Point mutations in a minibinder against an N-acetyltransferase domain-containing protein

The target is an N-acetyltransferase domain-containing protein from Hyphomicrobiales.

Target sequence: MTKILETERLTLRTFKAADAPLVAEYVGNWNVCSMLSRVPYPYTREMADQWIAGHAASPDITCAIDFEDAFVGCIGQDQEFGYWLAEPFWGKGIMTEAARAFVSFLFEEKGMHDLASGYKKDNTASGAVLQKCGFEVAGEGTLFCLAQDKQIERWEVTTNRHIWEKVRKDW

Starting binder: SEEAKEGRLGYALLVYEYRIRKLVERLIEERRREGKSYERFRRELREESLKIFREFKRERISILLAD

Folding the sequences together gives this model.
């Protein structure tokens, strides 16, 4: 397990095998899982174990989020910028804090020039996080949501280094 | 490492198996409920399963997407 970056309240680190029980619990919560597109439901412990085991071979960056020494969520860059937060920790500004730090890391340390993401049209909370990080609506599309077993409509959003340089002055 | 590659493949297979099962269940239920022809059922099954397989080959599956 390696610490990647810290914020006022958070530590972003690599996943460890011991995280799997909580990954399964948090992601297996319908309120979390149904808002993610590429996640089976129910989300099993075996899925969590294998997902974590695969991170070492991935060229993508995937971080566990610790709040007050407790594992609470995930943020990463895998073709798209994405994240999730355990339901008990919603409404505390945690994801905005994590996302702003991680976006800065991607532009400064990983040399990214632009980032893409998306959110379900009815998930205004996720949209607000992305907007606060400098993402702007670039279009709309659909994704097949595995948990809901149907196509969902989503806003497609992008940001770039020039926007980031302007907006981070207020962070 | 080979352990990390095995983990990525293992996860991808679990998701692939899930997606195929859900597809089959949905198409069977749609045929029963809506009276779809056997030809339509077979065509949809073939077309959708090929799409899932191509995504499996391309994806080394991450659960990270904006919700």
């Amino acid at each position: 397990m390696t610490k990647i970056l810290e914020t006022e309240r958070l530590t972003l680190r690599t996943f460890k095998a011991a995280d799997a029980p909580l990954v399964a619990e948090y992601v297996g919560n319908w309120n979390v899982c149904s808002m993610l597109s590429r996640v089976p439901y129910p989300y099993t412990r075996e899925m969590a174990d294998q997902w974590i085991a695969g991170h070492a071979a991935s060229p993508d960056i995937t971080c566990a989020i610790d709040f007050e020494d407790a594992f609470v969520g995930c943020i990463g860059q895998d073709q798209e910028f994405g994240y999730w937060l355990a339901e008990p920790f919603w409404g505390k500004g945690i994801m905005t804090e994590a996302a702003r730090a991680f976006v800065s890391f991607l532009f400064e340390e990983k040399g990214m020039h632009d980032l893409a993401s998306g959110y379900k049209k009815d998930n205004t909370a996720s949209g607000a996080v992305l907007q606060k990080c400098g993402f702007e609506v670039a279009g709309e599309g659909t994704l097949f949501c595995l948990a809901q077993d149907k196509q969902i409509e989503r806003w497609e959003v992008t940001t770039n280094r020039h926007i980031w340089e302007k907006v981070r002055k207020d962070w | 490492s080979e352990e990390a590659k095995e983990g990525r493949l293992g996860y991808a297979l679990l998701v692939y198996e899930y997606r195929i099962r859900k597809l089959v269940e949905r198409l069977i239920e749609e045929r029963r409920r809506e009276g779809k022809s056997y030809e339509r059922f077979r065509r949809e099954l073939r077309e959708e399963s090929l799409k899932i397989f191509r995504e499996f080959k391309r994806e080394r599956i991450s659960i990270l997407l904006a919700d």

Every structure and binding outcome here was computed, and none was measured.

Relative to the starting binder, R19Q made the predicted interaction with the target stronger. In the binder's first helix, R19 had rested against target L146, and glutamine kept that contact without the positive charge. The pose shifted, and binder R8 gained a hydrogen bond to the backbone of target A57, so the benefit may have come from how the whole helix settled. This mutant became the parent.

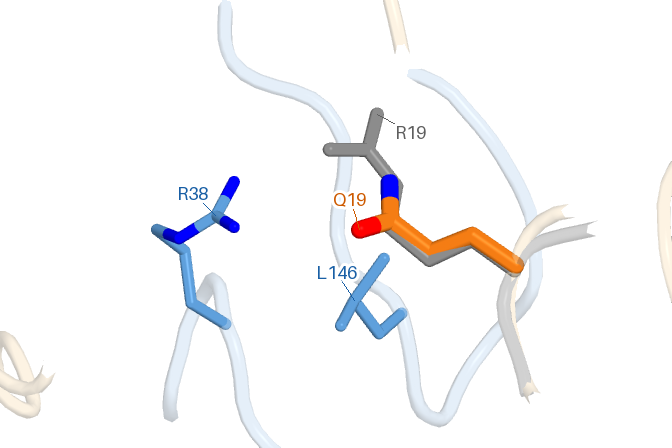
R19Q near target R38 and L146, with the old side chain in gray, the new one in orange and target residues in blue. Dashes in these pictures mark polar contacts in a single prediction; the discussion ignores those that don't recur across predictions.

For Y18I+R26V+E55L, binding probably deteriorated a great deal, and no reliable pose emerged. Binder Y18 had lain against target P40, Y41 and L146, hydrogen bonding to the backbone of the last two. Binder R26 and E55 had formed salt bridges with target D149 and R38, respectively. Aliphatic side chains can supply none of those polar interactions, though the losses could not be separated.

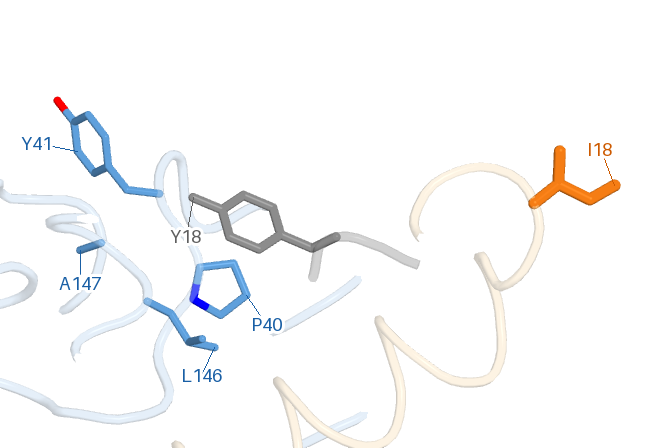
Y18I overlaid on the parent's pose, with target P40, Y41, L146 and A147.

The I61L substitution sharply reduced predicted affinity and left the binder's placement uncertain. In the second helix, I61 had touched target G54 and H55, with a backbone hydrogen bond to target W51. Leucine has the same size and backbone and differs only in branching, so those contacts did not readily explain such a drop.

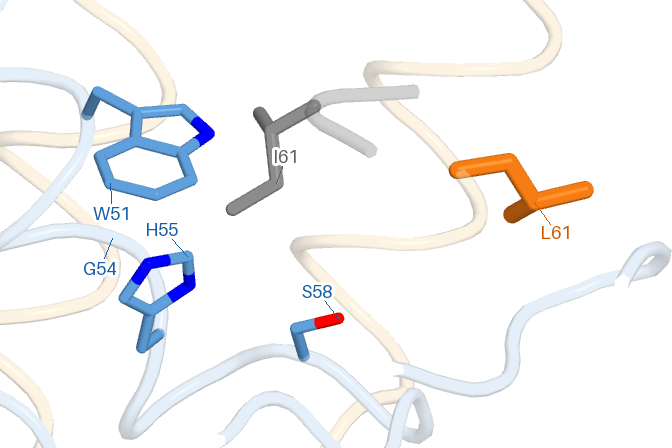
I61L overlaid on the parent's pose, with target W51, G54, H55 and S58.

The K5E+E55D+L64F mutant showed essentially unchanged binding in the model. Binder position 5 only grazed target A57 with either charge, and the shorter D55 kept the salt bridge to target R38. L64 had brushed target L36 and Y83, whereas the larger F64 leaned on target W84. The new aromatic contact brought no net gain, and the parent was kept.

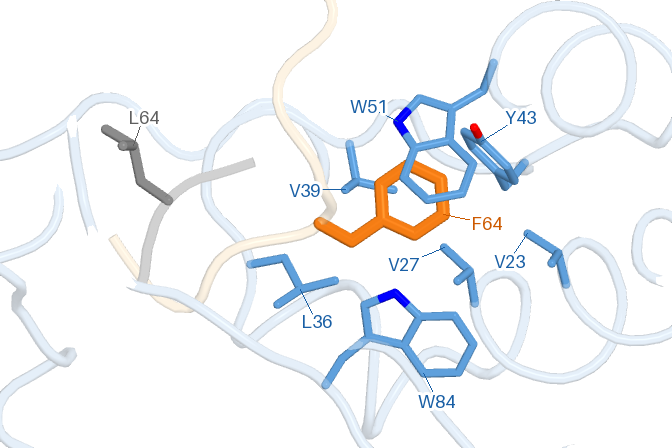
L64F, with the parent overlaid on the new pose, among target residues including L36, W51 and W84.

K22H seemed to hurt predicted binding badly. Binder K22, in the first helix, had lain against target D149, while histidine only skimmed target Y41. The pose moved, and binder R8 lost its hydrogen bond to target A57. A short, mostly neutral ring was probably a poor replacement for a long, positive side chain beside an aspartate.

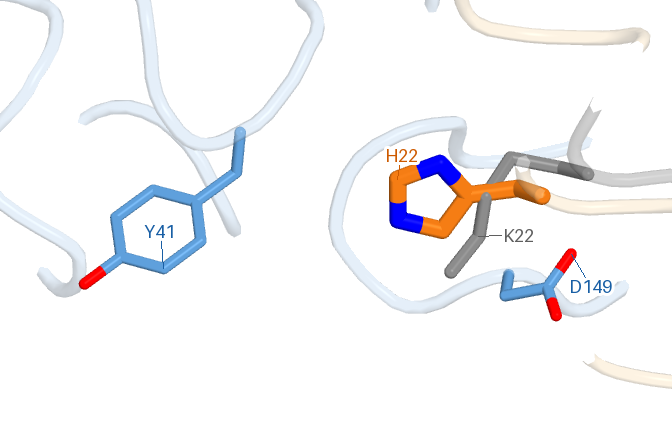
K22H with target Y41 and D149.

With Q19T, modelled binding was greatly diminished. Threonine still touched target L146, but the hydrogen bond from binder R8 to target A57 disappeared. The starting binder had lacked that bond too, so it was an incomplete explanation. Unlike glutamine and arginine, threonine is short and beta-branched, which may have suited this helical position less well.

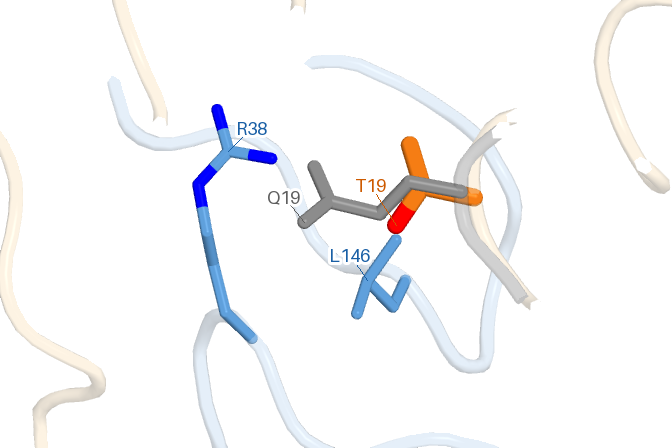
Q19T with target R38 and L146.

Compared with the parent, E44K+L64E+A66S made the predicted interaction much weaker, with no dependable pose. Binder E44 had made no consistent target contact, and L64 and A66 had only brushed target L36 and nearby residues. These marginal contacts did not account for the result, although putting a charge in place of L64 could have disturbed the end of the second helix.

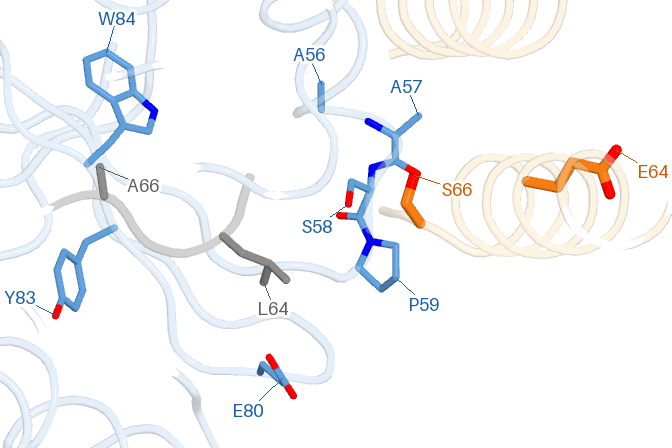
L64E and A66S overlaid on the parent's pose, with target residues including A57, Y83 and W84.

For R40E+R60L+D67N, binding probably improved. Binder position 40 had no lasting target contact before or after. R60L gave up a salt bridge to target D78, and D67N gave up faint contacts with target M35, Y83 and S126. The pose shifted, but none of the new side chains engaged the target consistently, so the gain was presumably indirect. All three mutations were carried into the new parent.

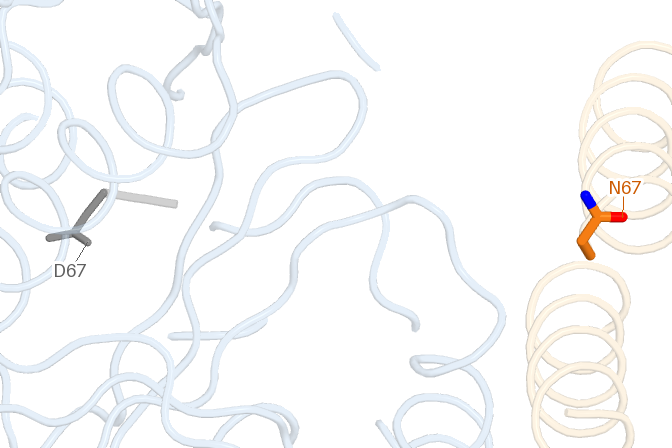
D67N, with the previous parent overlaid on the new pose and no target residue near enough to draw.

The G7N+Y11W+E55Q combination greatly reduced predicted affinity. Binder Y11 had nestled among target Y43, M47, Q50 and W51 and hydrogen bonded to Y43. Tryptophan kept much of the packing and reached target P40 and H55, but lost Y43. Binder N7 added hydrogen bonds with target Q50 and A53, while Q55 could no longer form a salt bridge with target R38. Binder A4 also came away from target A56, and R8 from target A57, suggesting that the bulkier residues had displaced the start of the helix.

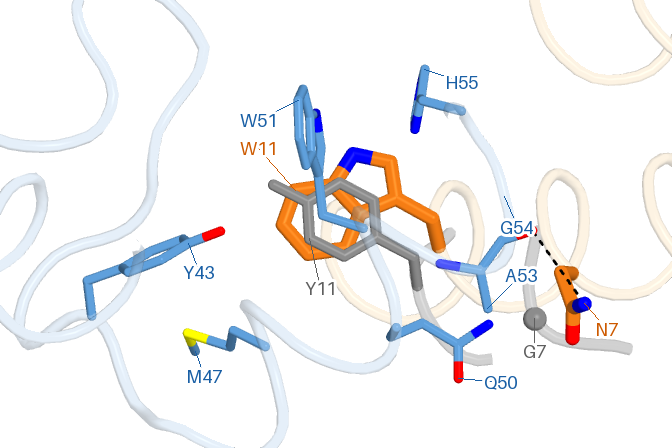
Y11W and G7N with target residues including Y43, M47, Q50, W51 and A53.

The R8A+Y11I+R26Q mutant showed far poorer modelled binding and no trustworthy pose. Binder R8 had stretched over target G54, A57 and S58, a reach alanine lacks. Isoleucine removed the ring and hydroxyl that binder Y11 had presented to target Y43, and glutamine removed the charge that binder R26 had paired with target D149. Any of these changes along the first helix could have contributed.

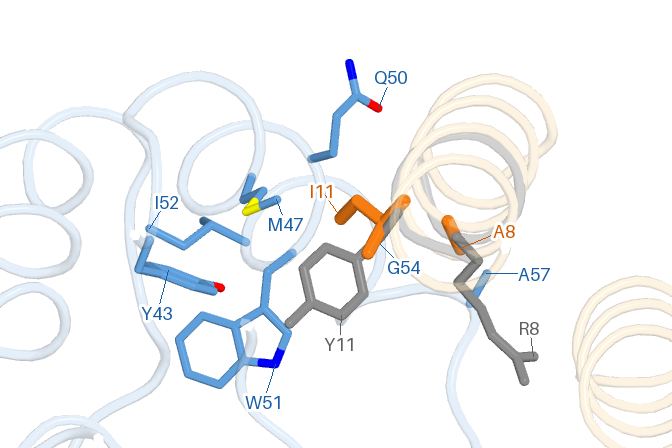
Y11I and R8A overlaid on the parent's pose, with target residues including Y43, W51, G54 and A57.

R8K on its own seemed to hurt predicted binding. Lysine still touched target G54, but lost the contacts with target A57 and S58, including the hydrogen bond to the A57 backbone. Since the charge was retained, arginine's longer reach and broad, hydrogen-donating guanidinium group were probably what suited this end of the target helix.

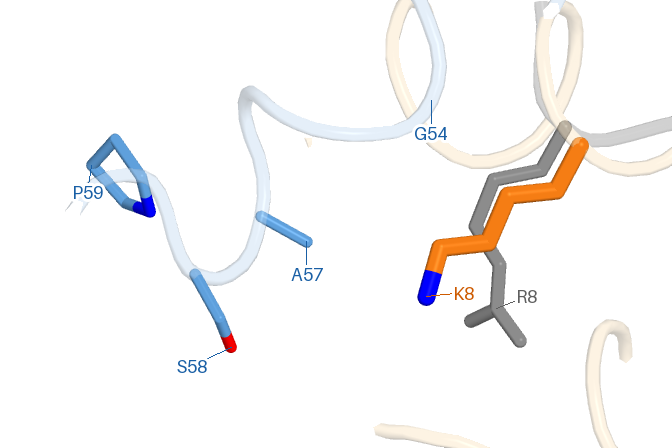
R8K with target G54, A57, S58 and P59.

With K5P+R8P+Y18K, expected binding fell steeply, and the model found no convincing pose. Binder K5 had hardly touched the target, but proline lacks the amide hydrogen a helix needs, so both prolines may have distorted the first helix. R8P also removed the side chain that reached target A57, and Y18K removed the ring lying against target P40, Y41 and L146.

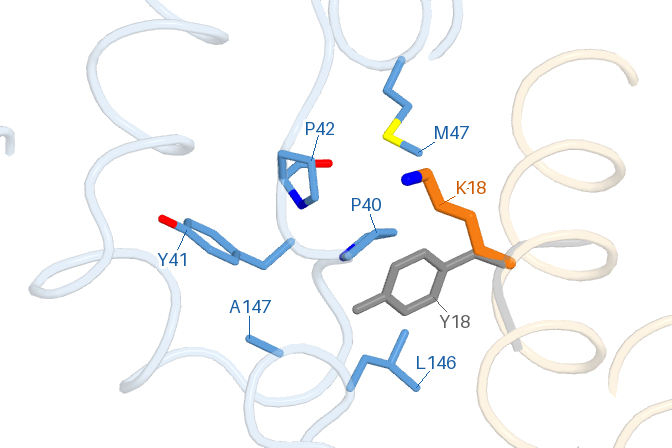
Y18K overlaid on the parent's pose, with target residues including P40, Y41 and L146.

Relative to the parent, E3M+R26H+A66K weakened the predicted interaction severely, leaving the pose unresolved. Binder E3 and A66 had only grazed target A53 and A57, respectively, whereas R26 had packed against target D149 and formed a salt bridge with it. Histidine's shorter reach and weak charge made R26H a plausible cause, but it was not tested alone.

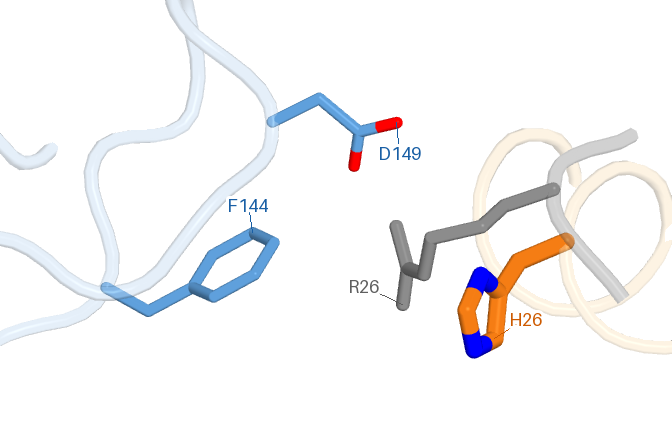
R26H with target F144 and D149.

For Q19R+K22R+R31A, binding probably stayed about the same. Binder R19 touched target L146 as glutamine had, R22 kept lysine's contact with target D149, and position 31 made no stable contact either way. This fitted a preference for a long, positive residue at 22. Binder R8 lost its hold on target A57 and S58 without a net penalty, so those contacts alone did not decide the outcome. The parent stayed as it was.

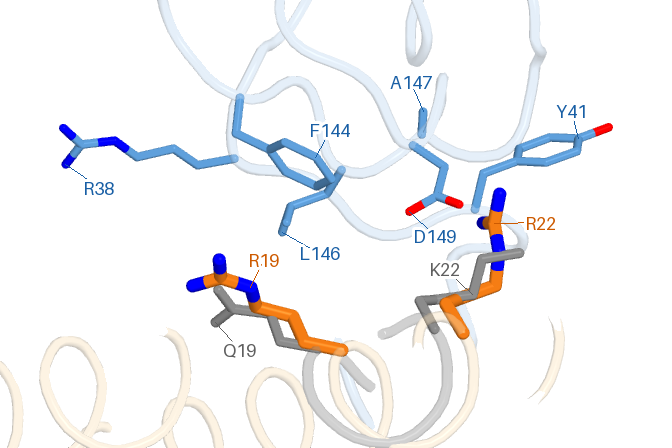
K22R and Q19R with target residues including R38, Y41, L146 and D149.

The S1N+G7A+L13K combination enhanced predicted affinity. Binder G7 had barely reached the target helix, whereas alanine's methyl group packed against target Q50 and A53. Binder N1 lightly touched target A56 and A57, and position 13 remained without a regular contact. Binder A4 also gained target G54, while L14 lost target Q50. Alanine fills a small gap and favors helices more than glycine does, making G7A an appealing but unproven explanation. All three mutations went into the parent.

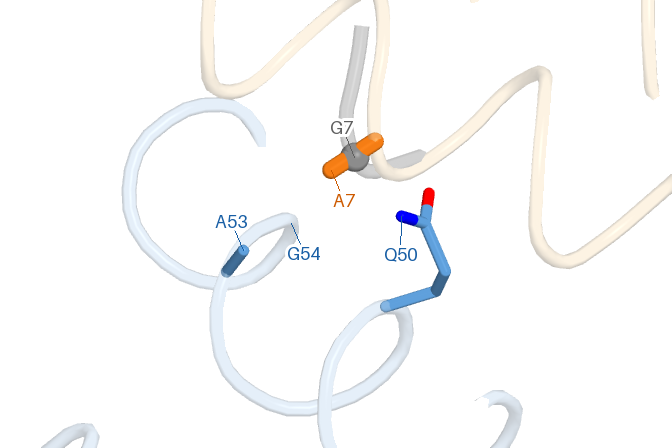
G7A with target Q50, A53 and G54.

The Y11P+L14H+R26M mutant showed drastically reduced binding in the prediction, with no settled pose. Proline removed binder Y11's ring and its hydrogen bond to target Y43, and may have kinked the helix. Histidine put a polar ring where binder L14 had packed against target E46 and M47, and methionine could not replace binder R26's salt bridge to target D149.

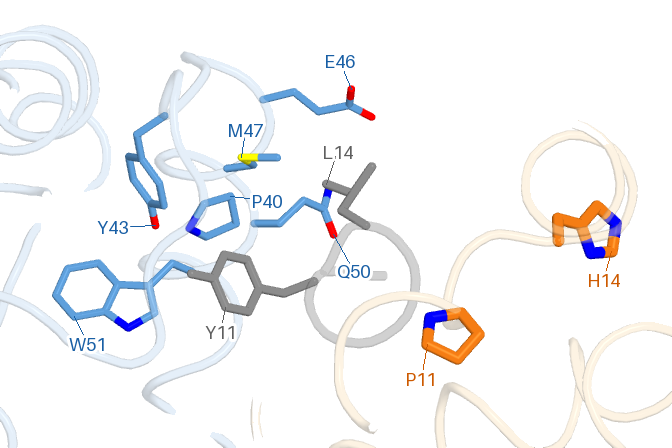
Y11P and L14H overlaid on the parent's pose, with target residues including Y43, E46, M47 and W51.

A4W+L14Y+N67L seemed to hurt modelled binding a lot. Binder A4 had sat close against target G54, A56 and A57, and tryptophan left A56 and extended to target S58 and P59. Binder Y14 traded target M47 for Q50, while position 67 still made no persistent contact. Binder A7 lost target Q50, and R8 left target A57 for hydrogen bonds to target G54 and S58 and a salt bridge to target D60. Those new bonds did not compensate, perhaps because the large rings spoiled the close fit between the helices.

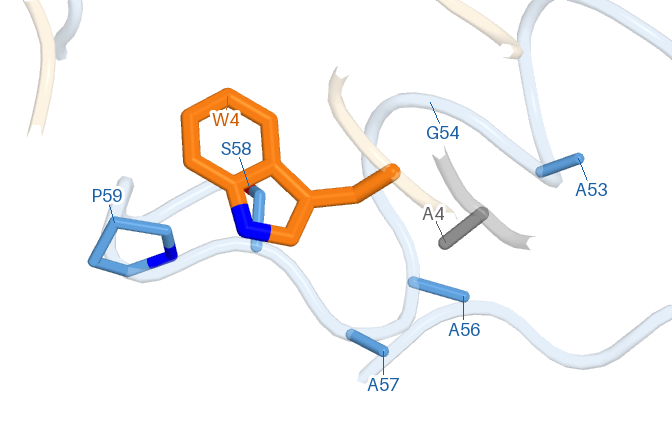
A4W with target A53, G54, A56, A57, S58 and P59.

With A4L+R8N+L14K, predicted binding was heavily diminished, and no credible pose was found. Leucine added bulk where binder A4 had fitted against target G54, A56 and A57. Asparagine was probably too short to reproduce binder R8's contacts, and lysine placed a charge where binder L14 had covered target M47. Their individual effects remained unknown.

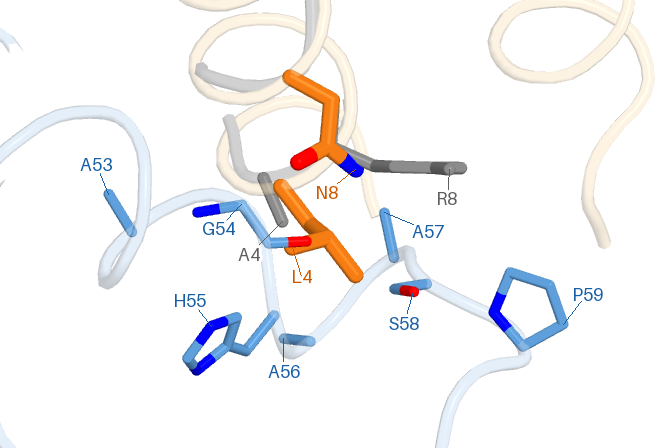
A4L and R8N overlaid on the parent's pose, with target residues including G54, A56, A57 and S58.

The best design overall was the parent carrying S1N+G7A+L13K+R19Q+R40E+R60L+D67N. It was predicted to bind far better than the starting binder, with a confidently modelled interface.

Final binder: NEEAKEARLGYAKLVYEYQIRKLVERLIEERRREGKSYEEFRRELREESLKIFREFKRELISILLAN

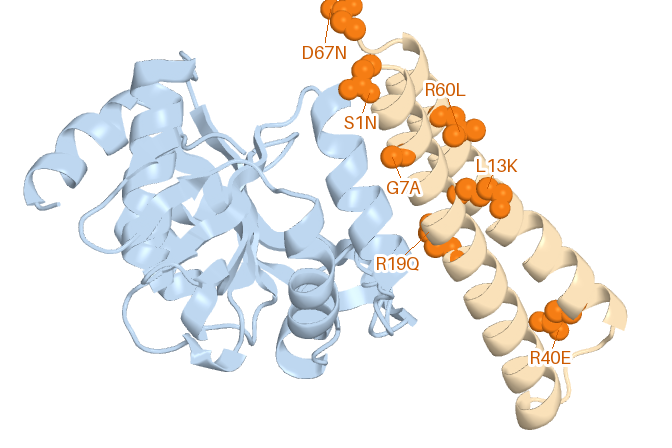
The final complex, with the target in pale blue, the binder in pale orange and side chains that differ from the start as orange spheres.

For this target, the predictions favored an interface carried by one face of the binder's first helix. Near its start, they favored small residues, with binder A4 against target G54, A56 and A57 and binder A7 against target Q50 and A53, followed by arginine rather than lysine at 8 to reach the target A57 backbone. In the middle, the best design kept binder Y11 against target Y43, M47, Q50 and W51, binder L14 against target E46 and M47, and binder Y18 against target P40, Y41 and L146, with both tyrosines making hydrogen bonds. Further along, the predictions favored a long polar residue at 19, preferably glutamine, beside target L146, and long positive residues at 22 and 26 facing target D149.

The clearest changes to avoid, each predicted to be harmful alone, were R8K, Q19T, K22H and, in the second helix, I61L. The predictions also disfavored bulk at 4 or 7, proline in the first helix, and replacing Y11, L14, Y18 or R26, though that evidence came only from combined mutations.